# Reading a nanobody interface on RlpA

The surface our binder covers combines a short helical stretch, several strands and neighbouring loops, offering aromatic side chains, charged groups and exposed backbone. It belongs to RlpA, an endolytic peptidoglycan transglycosylase from Gammaproteobacteria. All structures and outcomes here are model predictions, and experiments might show something different.

Target sequence: MLKISLRGLLFSIFCASSSFVYAAEEGIASYYSDVFQGKKTASGSVYDRNKLTGAHKKIPFGTKVKITDLKNNKSVIVTITDRGPYSKKRIVDLSYAAAKEIDLIKAGISKVKLEIIE

Starting nanobody: EVQLVESGGGLVQPGGSLRLSCAASGSIADDYLMAWYRQAPGKGRELVAGITYGGRIIYADSVKGRFTISRDNAKNTLYLQMNSLRPEDTAVYYCAFLDLGYGGDLRKTYWGQGTLVTVSS

Folding the sequences together gives this model.
Amino acid sequence: MLKISLRGLLFSIFCASSSFVYAAEEGIASYYSDVFQGKKTASGSVYDRNKLTGAHKKIPFGTKVKITDLKNNKSVIVTITDRGPYSKKRIVDLSYAAAKEIDLIKAGISKVKLEIIE
Amino acid sequence: EVQLVESGGGLVQPGGSLRLSCAASGSIADDYLMAWYRQAPGKGRELVAGITYGGRIIYADSVKGRFTISRDNAKNTLYLQMNSLRPEDTAVYYCAFLDLGYGGDLRKTYWGQGTLVTVSS
Repeated sequence: MLKISLRGLLFSIFCASSSFVYAAEEGIASYYSDVFQGKKTASGSVYDRNKLTGAHKKIPFGTKVKITDLKNNKSVIVTITDRGPYSKKRIVDLSYAAAKEIDLIKAGISKVKLEIIE
Repeated sequence: EVQLVESGGGLVQPGGSLRLSCAASGSIADDYLMAWYRQAPGKGRELVAGITYGGRIIYADSVKGRFTISRDNAKNTLYLQMNSLRPEDTAVYYCAFLDLGYGGDLRKTYWGQGTLVTVSS
């Protein structure tokens, strides 16, 4: 009689090993102009230059992402709260505070790696 | 490099309307904020309205519902339709081009020459 389903449970444990890392996205980062201070974002939250936030074309609002500057290896974790940038090369716009943490302010742009944390 | 030429200013009665234009030429980046600023006598420049390359529009609270910013991409021309004008709208209006590709507090801001709007009875 065919009652052998224990092999399915073992491969369910294999699904628990799905702790594989999300694929990283690489591209150009910049940061918000202060003209946006106090204005609503696409999520409905208000942009505050002093909070650690970011804009991305597709990543769901509320998602935490790690941004690593590929030149200096500094990183910052931000919450996605907004949509954009809609330029061809930029993948993320950072709040002023987040950009400051990775020394992006003076350079204005840098190549970064983006990794979803949550 | 960007050149900006404003036009359309003038004298108008309170409650009247004006339409400002700003023709942009030169090396137009695809990642920008085009904006109208104004400067009343004895005051600093203040943002009135802006529109990004991607179409996000921002307004100062003092002009919401009265002013409409728009853009003609084929002509690289920015417009400001100003309705229900008040004496406190009297200022020199400047077109500005902010290159967002260099960060939020841009070192590369280009300005037009300004066009005077006077609202007086």

Numbering runs sequentially along each chain, without an antibody numbering scheme. Target residues are always marked as such, and all others are the binder's. Each mutant is compared with the parent sequence, the best design so far.

## 1. T52S/R56Y

Does T52S/R56Y compromise recognition of the target?

Prediction: Yes, severely. In the parent's CDR2, T52 and R56 both rest against target F36, and R56 forms a salt bridge with target D82. The mutant cannot be placed reliably. Serine lacks threonine's methyl group and tyrosine lacks arginine's charge, so either swap could be responsible.

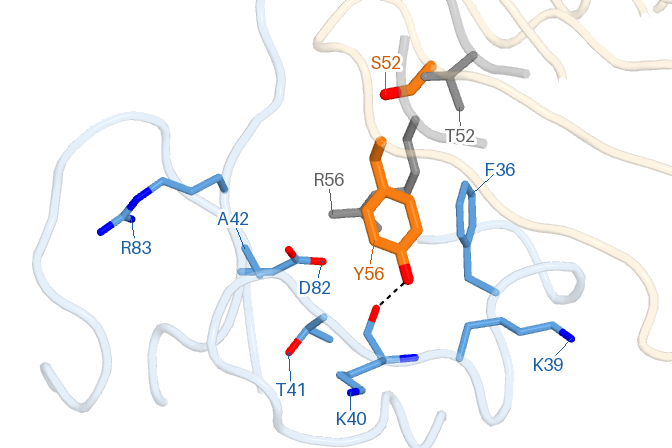
T52S/R56Y near target F36 and D82, with old side chains gray, new ones orange and target residues blue. The close-ups each come from a single predicted structure, whose polar contacts are dashed; the text follows the consensus of the predictions, so the two can differ.

## 2. L33P/Y102M

If the parent sequence acquires L33P/Y102M, which way does binding move?

Prediction: Sharply downward, most likely. L33 in CDR1 makes a hydrophobic contact with target V35, while Y102 in CDR3 only grazes target S30 and I109. No dependable binding mode emerges. Proline may shorten the reach to that valine or distort the backbone, though methionine could also contribute.

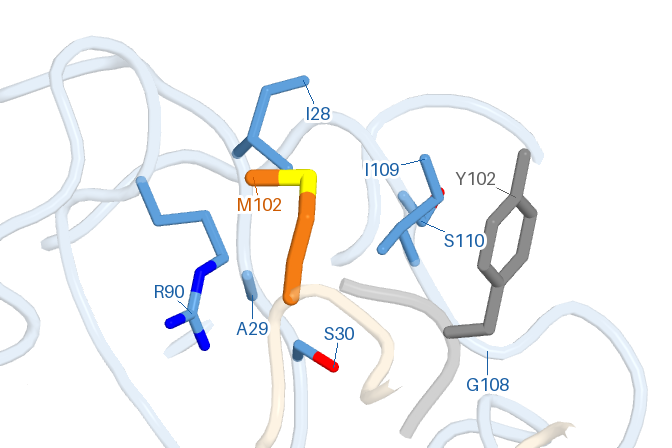
Y102M beside target S30 and I109.

## 3. D31K/L98V

Does D31K/L98V leave the nanobody binding better or worse?

Prediction: Worse. D31 in CDR1 lies against target S87 and pairs with target R90; L98 in CDR3 brushes target S33 and V35. The mutant's position is uncertain. Lysine would turn attraction to the arginine into repulsion, and valine has less reach than leucine.

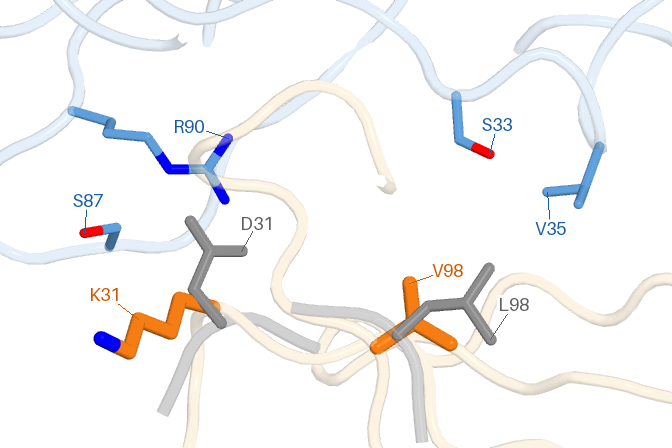
D31K/L98V with target S33, V35, S87 and R90.

## 4. G103Y/D105I

How does G103Y/D105I compare with the parent sequence in affinity?

Prediction: It falls far short. In CDR3, the backbone of G103 hydrogen-bonds to target S30 and to the backbone of target G108, while D105 scarcely meets target Y31. With no trustworthy complex to inspect, we can only infer that an aromatic ring may crowd this close backbone approach.

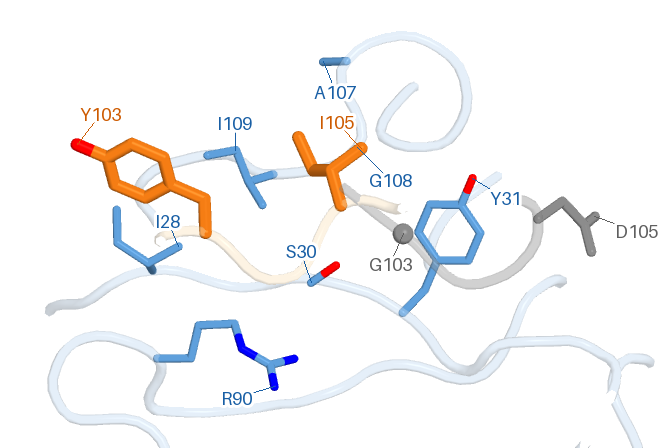
G103Y/D105I near target S30, Y31 and G108.

## 5. G54I/G101S

What does G54I/G101S do to binding?

Prediction: It enhances binding. G54 in CDR2 has no lasting contact, whereas isoleucine reaches target Y86. Position 101 in CDR3 skims target I109 both before and after, and D31 loses its contact with target S87. Covering an aromatic ring with a hydrophobic side chain plausibly helps, although serine may share the credit. Both swaps enter the parent sequence.

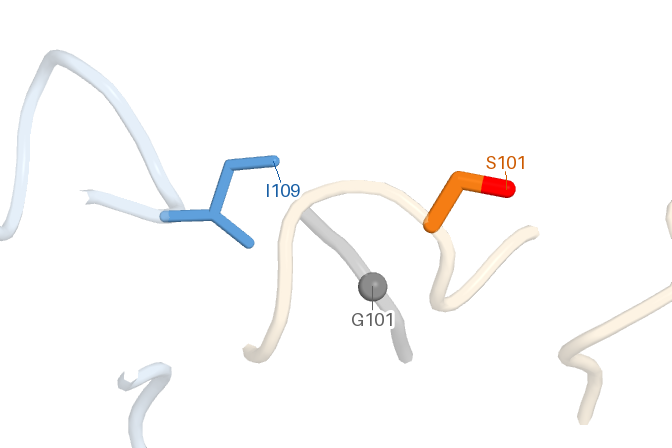
G101S beside target I109.

## 6. Y102R/D105P

Does Y102R/D105P compromise binding?

Prediction: No, it strengthens it. Y102 now sits against target I109; arginine keeps that contact and adds a hydrogen bond to the backbone of target A107. Its long chain and polar tip suit both jobs. At 105, a backbone hydrogen bond to target Y31 gives way to proline packing against target K106, and the ring may also stiffen CDR3. We keep both swaps, without knowing their separate contributions.

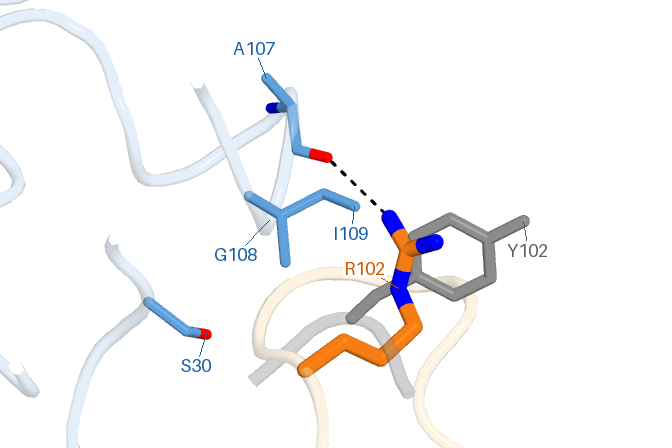
Y102R with target A107, G108 and I109.

## 7. L98W/G103W

Does recognition suffer with L98W/G103W?

Prediction: Yes, badly. One tryptophan replaces a leucine lightly touching target S33 and V35; the other replaces the glycine bonded to target S30 and G108. The mutant finds no convincing orientation. Bulk at 103 is again a suspect, but position 98 may also lack room.

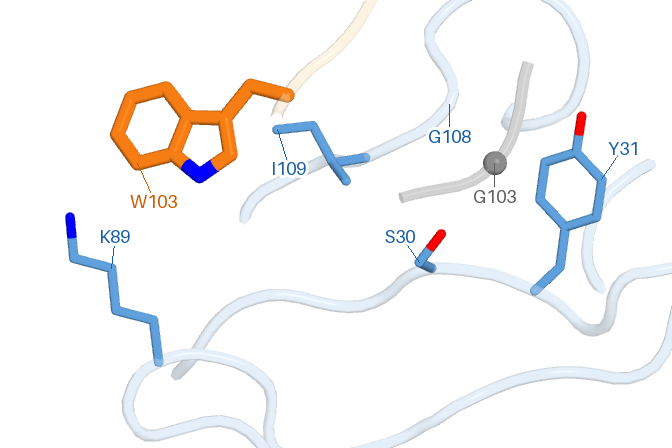
G103W near target S30, Y31 and G108.

## 8. G103S/R107Y

Suppose the parent sequence gains G103S/R107Y: where does binding go?

Prediction: Steeply downward, most likely. Alongside G103's backbone bonds, R107 in CDR3 hydrogen-bonds to the backbone of target Y31 and leans on target S33. The mutant's placement is unresolved. Even serine may be too much at 103, or tyrosine may be unable to reproduce arginine's bond.

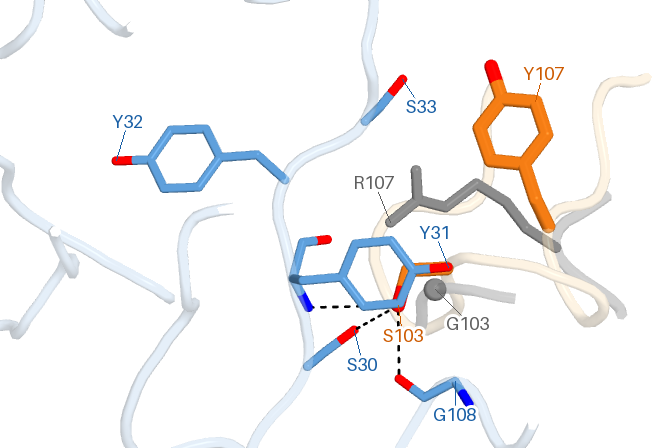
G103S/R107Y with target S30, Y31, S33 and G108.

## 9. I54G/I57K

Is binding better or worse with I54G/I57K?

Prediction: Worse. Returning to glycine at 54 removes the packing against target Y86. Its CDR2 neighbour at 57 makes no persistent contact as either isoleucine or lysine. This supports the value of I54, though an indirect effect of lysine remains possible.

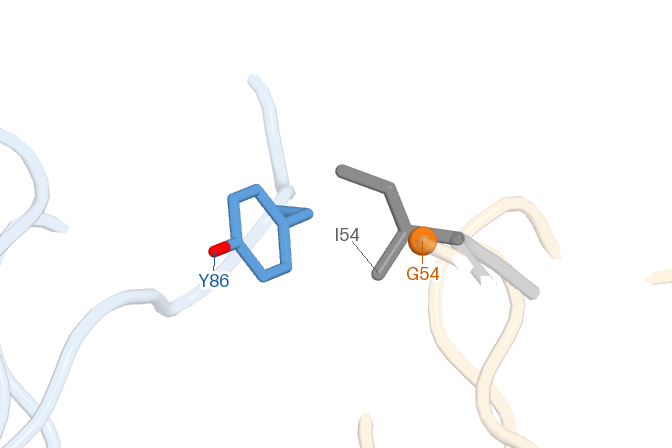
I54G beside target Y86.

## 10. D31S/G104E

How does the affinity of D31S/G104E measure up to the parent's?

Prediction: It is much lower. D31 supplies the salt bridge to target R90, and G104 in CDR3 makes a backbone hydrogen bond to target Y31. No reliable complex emerges. Serine, like lysine earlier, gives up the negative charge, while glutamate may crowd a tight stretch of loop.

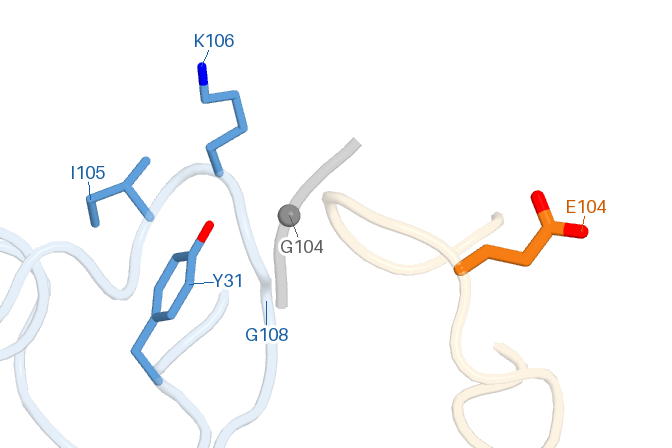
G104E near target Y31, I105 and K106.

## 11. L33Y/P105Q

What effect does L33Y/P105Q have on binding?

Prediction: It greatly impairs binding. The swaps replace the residues nestled against target V35 and target K106, respectively, and the mutant has no well-defined docking position. Tyrosine may fit poorly where leucine sits, and glutamine gives up proline's rigidity.

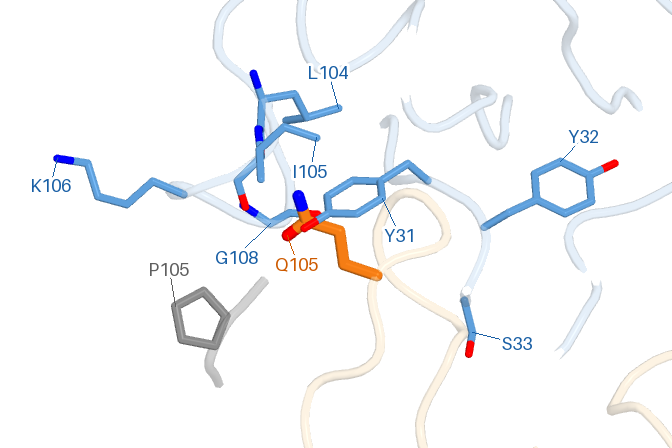
P105Q near target Y31, I105 and K106.

## 12. S101G/P105D

Is binding compromised by S101G/P105D?

Prediction: Yes, heavily. Position 101 stays in faint contact with target S30, R90 and I109, but D105 only grazes target I105 and K106, where proline packed against the lysine. R102 loses its contacts with target A107 and I109, and G103 its bond to target S30. A new backbone bond from Y59 to target K39 does not compensate. These scattered losses suggest that S101, P105 or both hold CDR3 in shape.

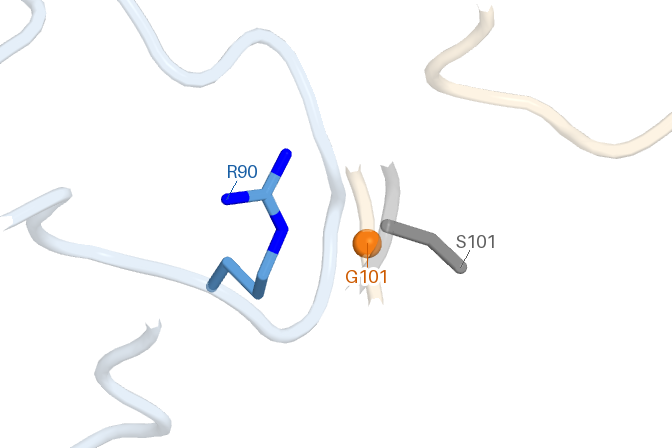
S101G beside target R90.

## 13. R56N/Y59T

Does R56N/Y59T weaken recognition of the target?

Prediction: Yes, greatly. In CDR2, R56 loses its salt bridge to target D82 and Y59 its slight touch on target K39; neither replacement holds a contact. Asparagine is short and neutral. Together with R56Y, this points to a need for a long, positive side chain, though neither swap is tested alone.

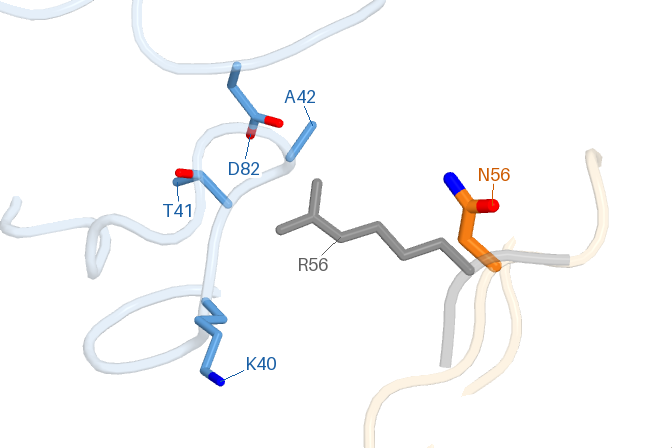
R56N with target K40, T41 and D82.

## 14. Y53I/L106K

With Y53I/L106K added to the parent sequence, which direction does binding take?

Prediction: Upward, most likely. In CDR2, Y53 has no stable contact, and isoleucine just reaches target Y86. Position 106 in CDR3 engages the target as neither leucine nor lysine. The contacts do little to explain the gain. Both swaps are carried forward.

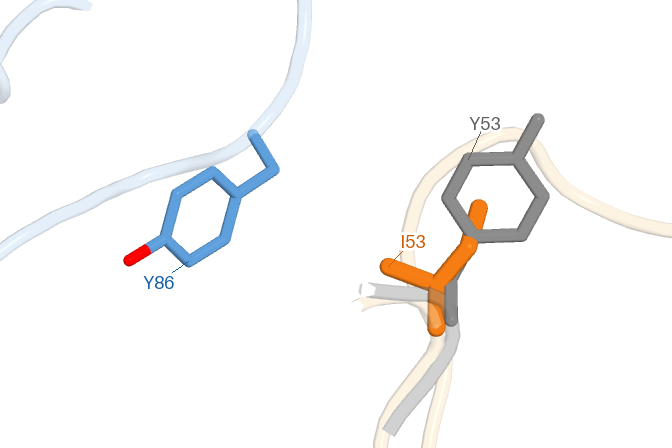
Y53I beside target Y86.

## 15. I53Y/S101G

Does I53Y/S101G make for better or worse binding?

Prediction: Worse. Tyrosine actually packs more fully against target Y86 than isoleucine does, and position 101 remains peripheral. Elsewhere, D31 loses contact with target Y86, L98 loses target V35, and I58 shifts from target F36 to V35. A closer local contact may come at its neighbours' expense, or glycine may loosen CDR3.

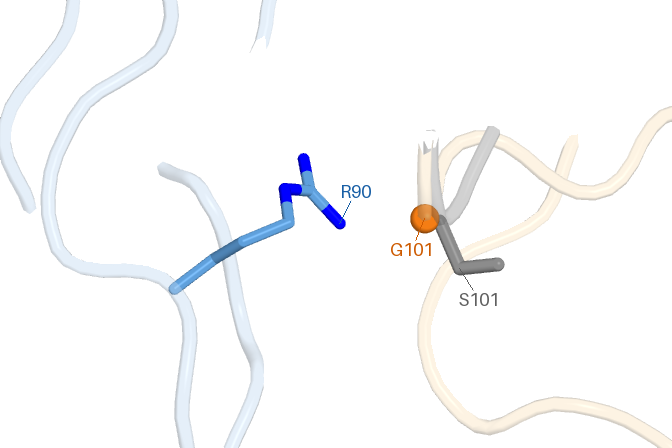
S101G next to target R90.

## 16. L33I/G104S

Where does L33I/G104S stand against the parent sequence in affinity?

Prediction: Far below it. These modest swaps alter the leucine against target V35 and the glycine bonded to target Y31, and the mutant cannot be positioned with confidence. Isoleucine branches nearer the backbone, and serine restricts the conformations open to glycine. As with earlier swaps at both sites, exact shape may matter.

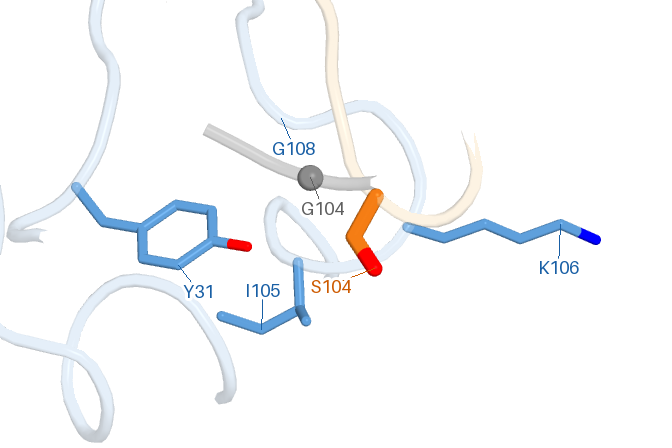
G104S near target Y31, K106 and G108.

## What does this target want?

The best design is mutant 14, carrying Y53I/G54I/G101S/Y102R/D105P/L106K. It has a confidently modelled interface and is predicted to bind far better than the starting nanobody.

Final sequence: EVQLVESGGGLVQPGGSLRLSCAASGSIADDYLMAWYRQAPGKGRELVAGITIIGRIIYADSVKGRFTISRDNAKNTLYLQMNSLRPEDTAVYYCAFLDLSRGGPKRKTYWGQGTLVTVSS

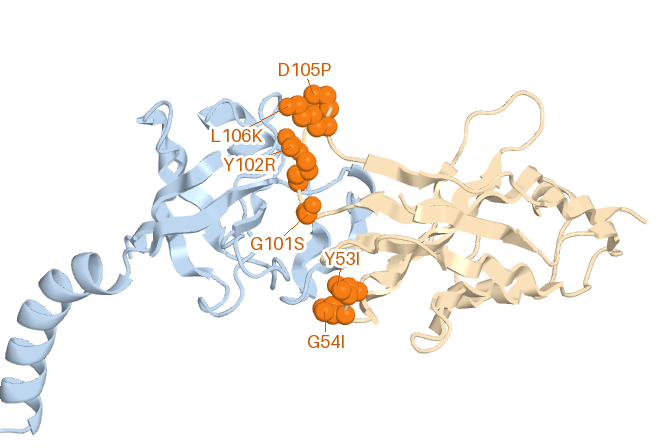
The whole final complex, with the target pale blue, the binder pale orange and side chains that differ from the start as orange spheres.

Because the swaps come in pairs, preferences at single positions remain inferences. The predictions favor aliphatic cover for the target's exposed hydrophobic groups: L33, L98 and framework L47 on target V35; I58, L100 and the methyl-bearing T52 on target F36; and I54 on target Y86. They also favor two charge pairs, an acidic residue at 31 facing target R90 and an arginine at 56 facing target D82.

In CDR3, they favor glycines at 103 and 104, whose backbones bond to target S30, G108 and Y31. Around these sit S101, a proline at 105 against target K106, and arginines at 102 and 107 reaching the backbone of target A107 and Y31.

On this computed evidence, avoid adding side chains to those two glycines, removing either salt bridge, reshaping L33 or reverting S101 and P105 to more flexible residues.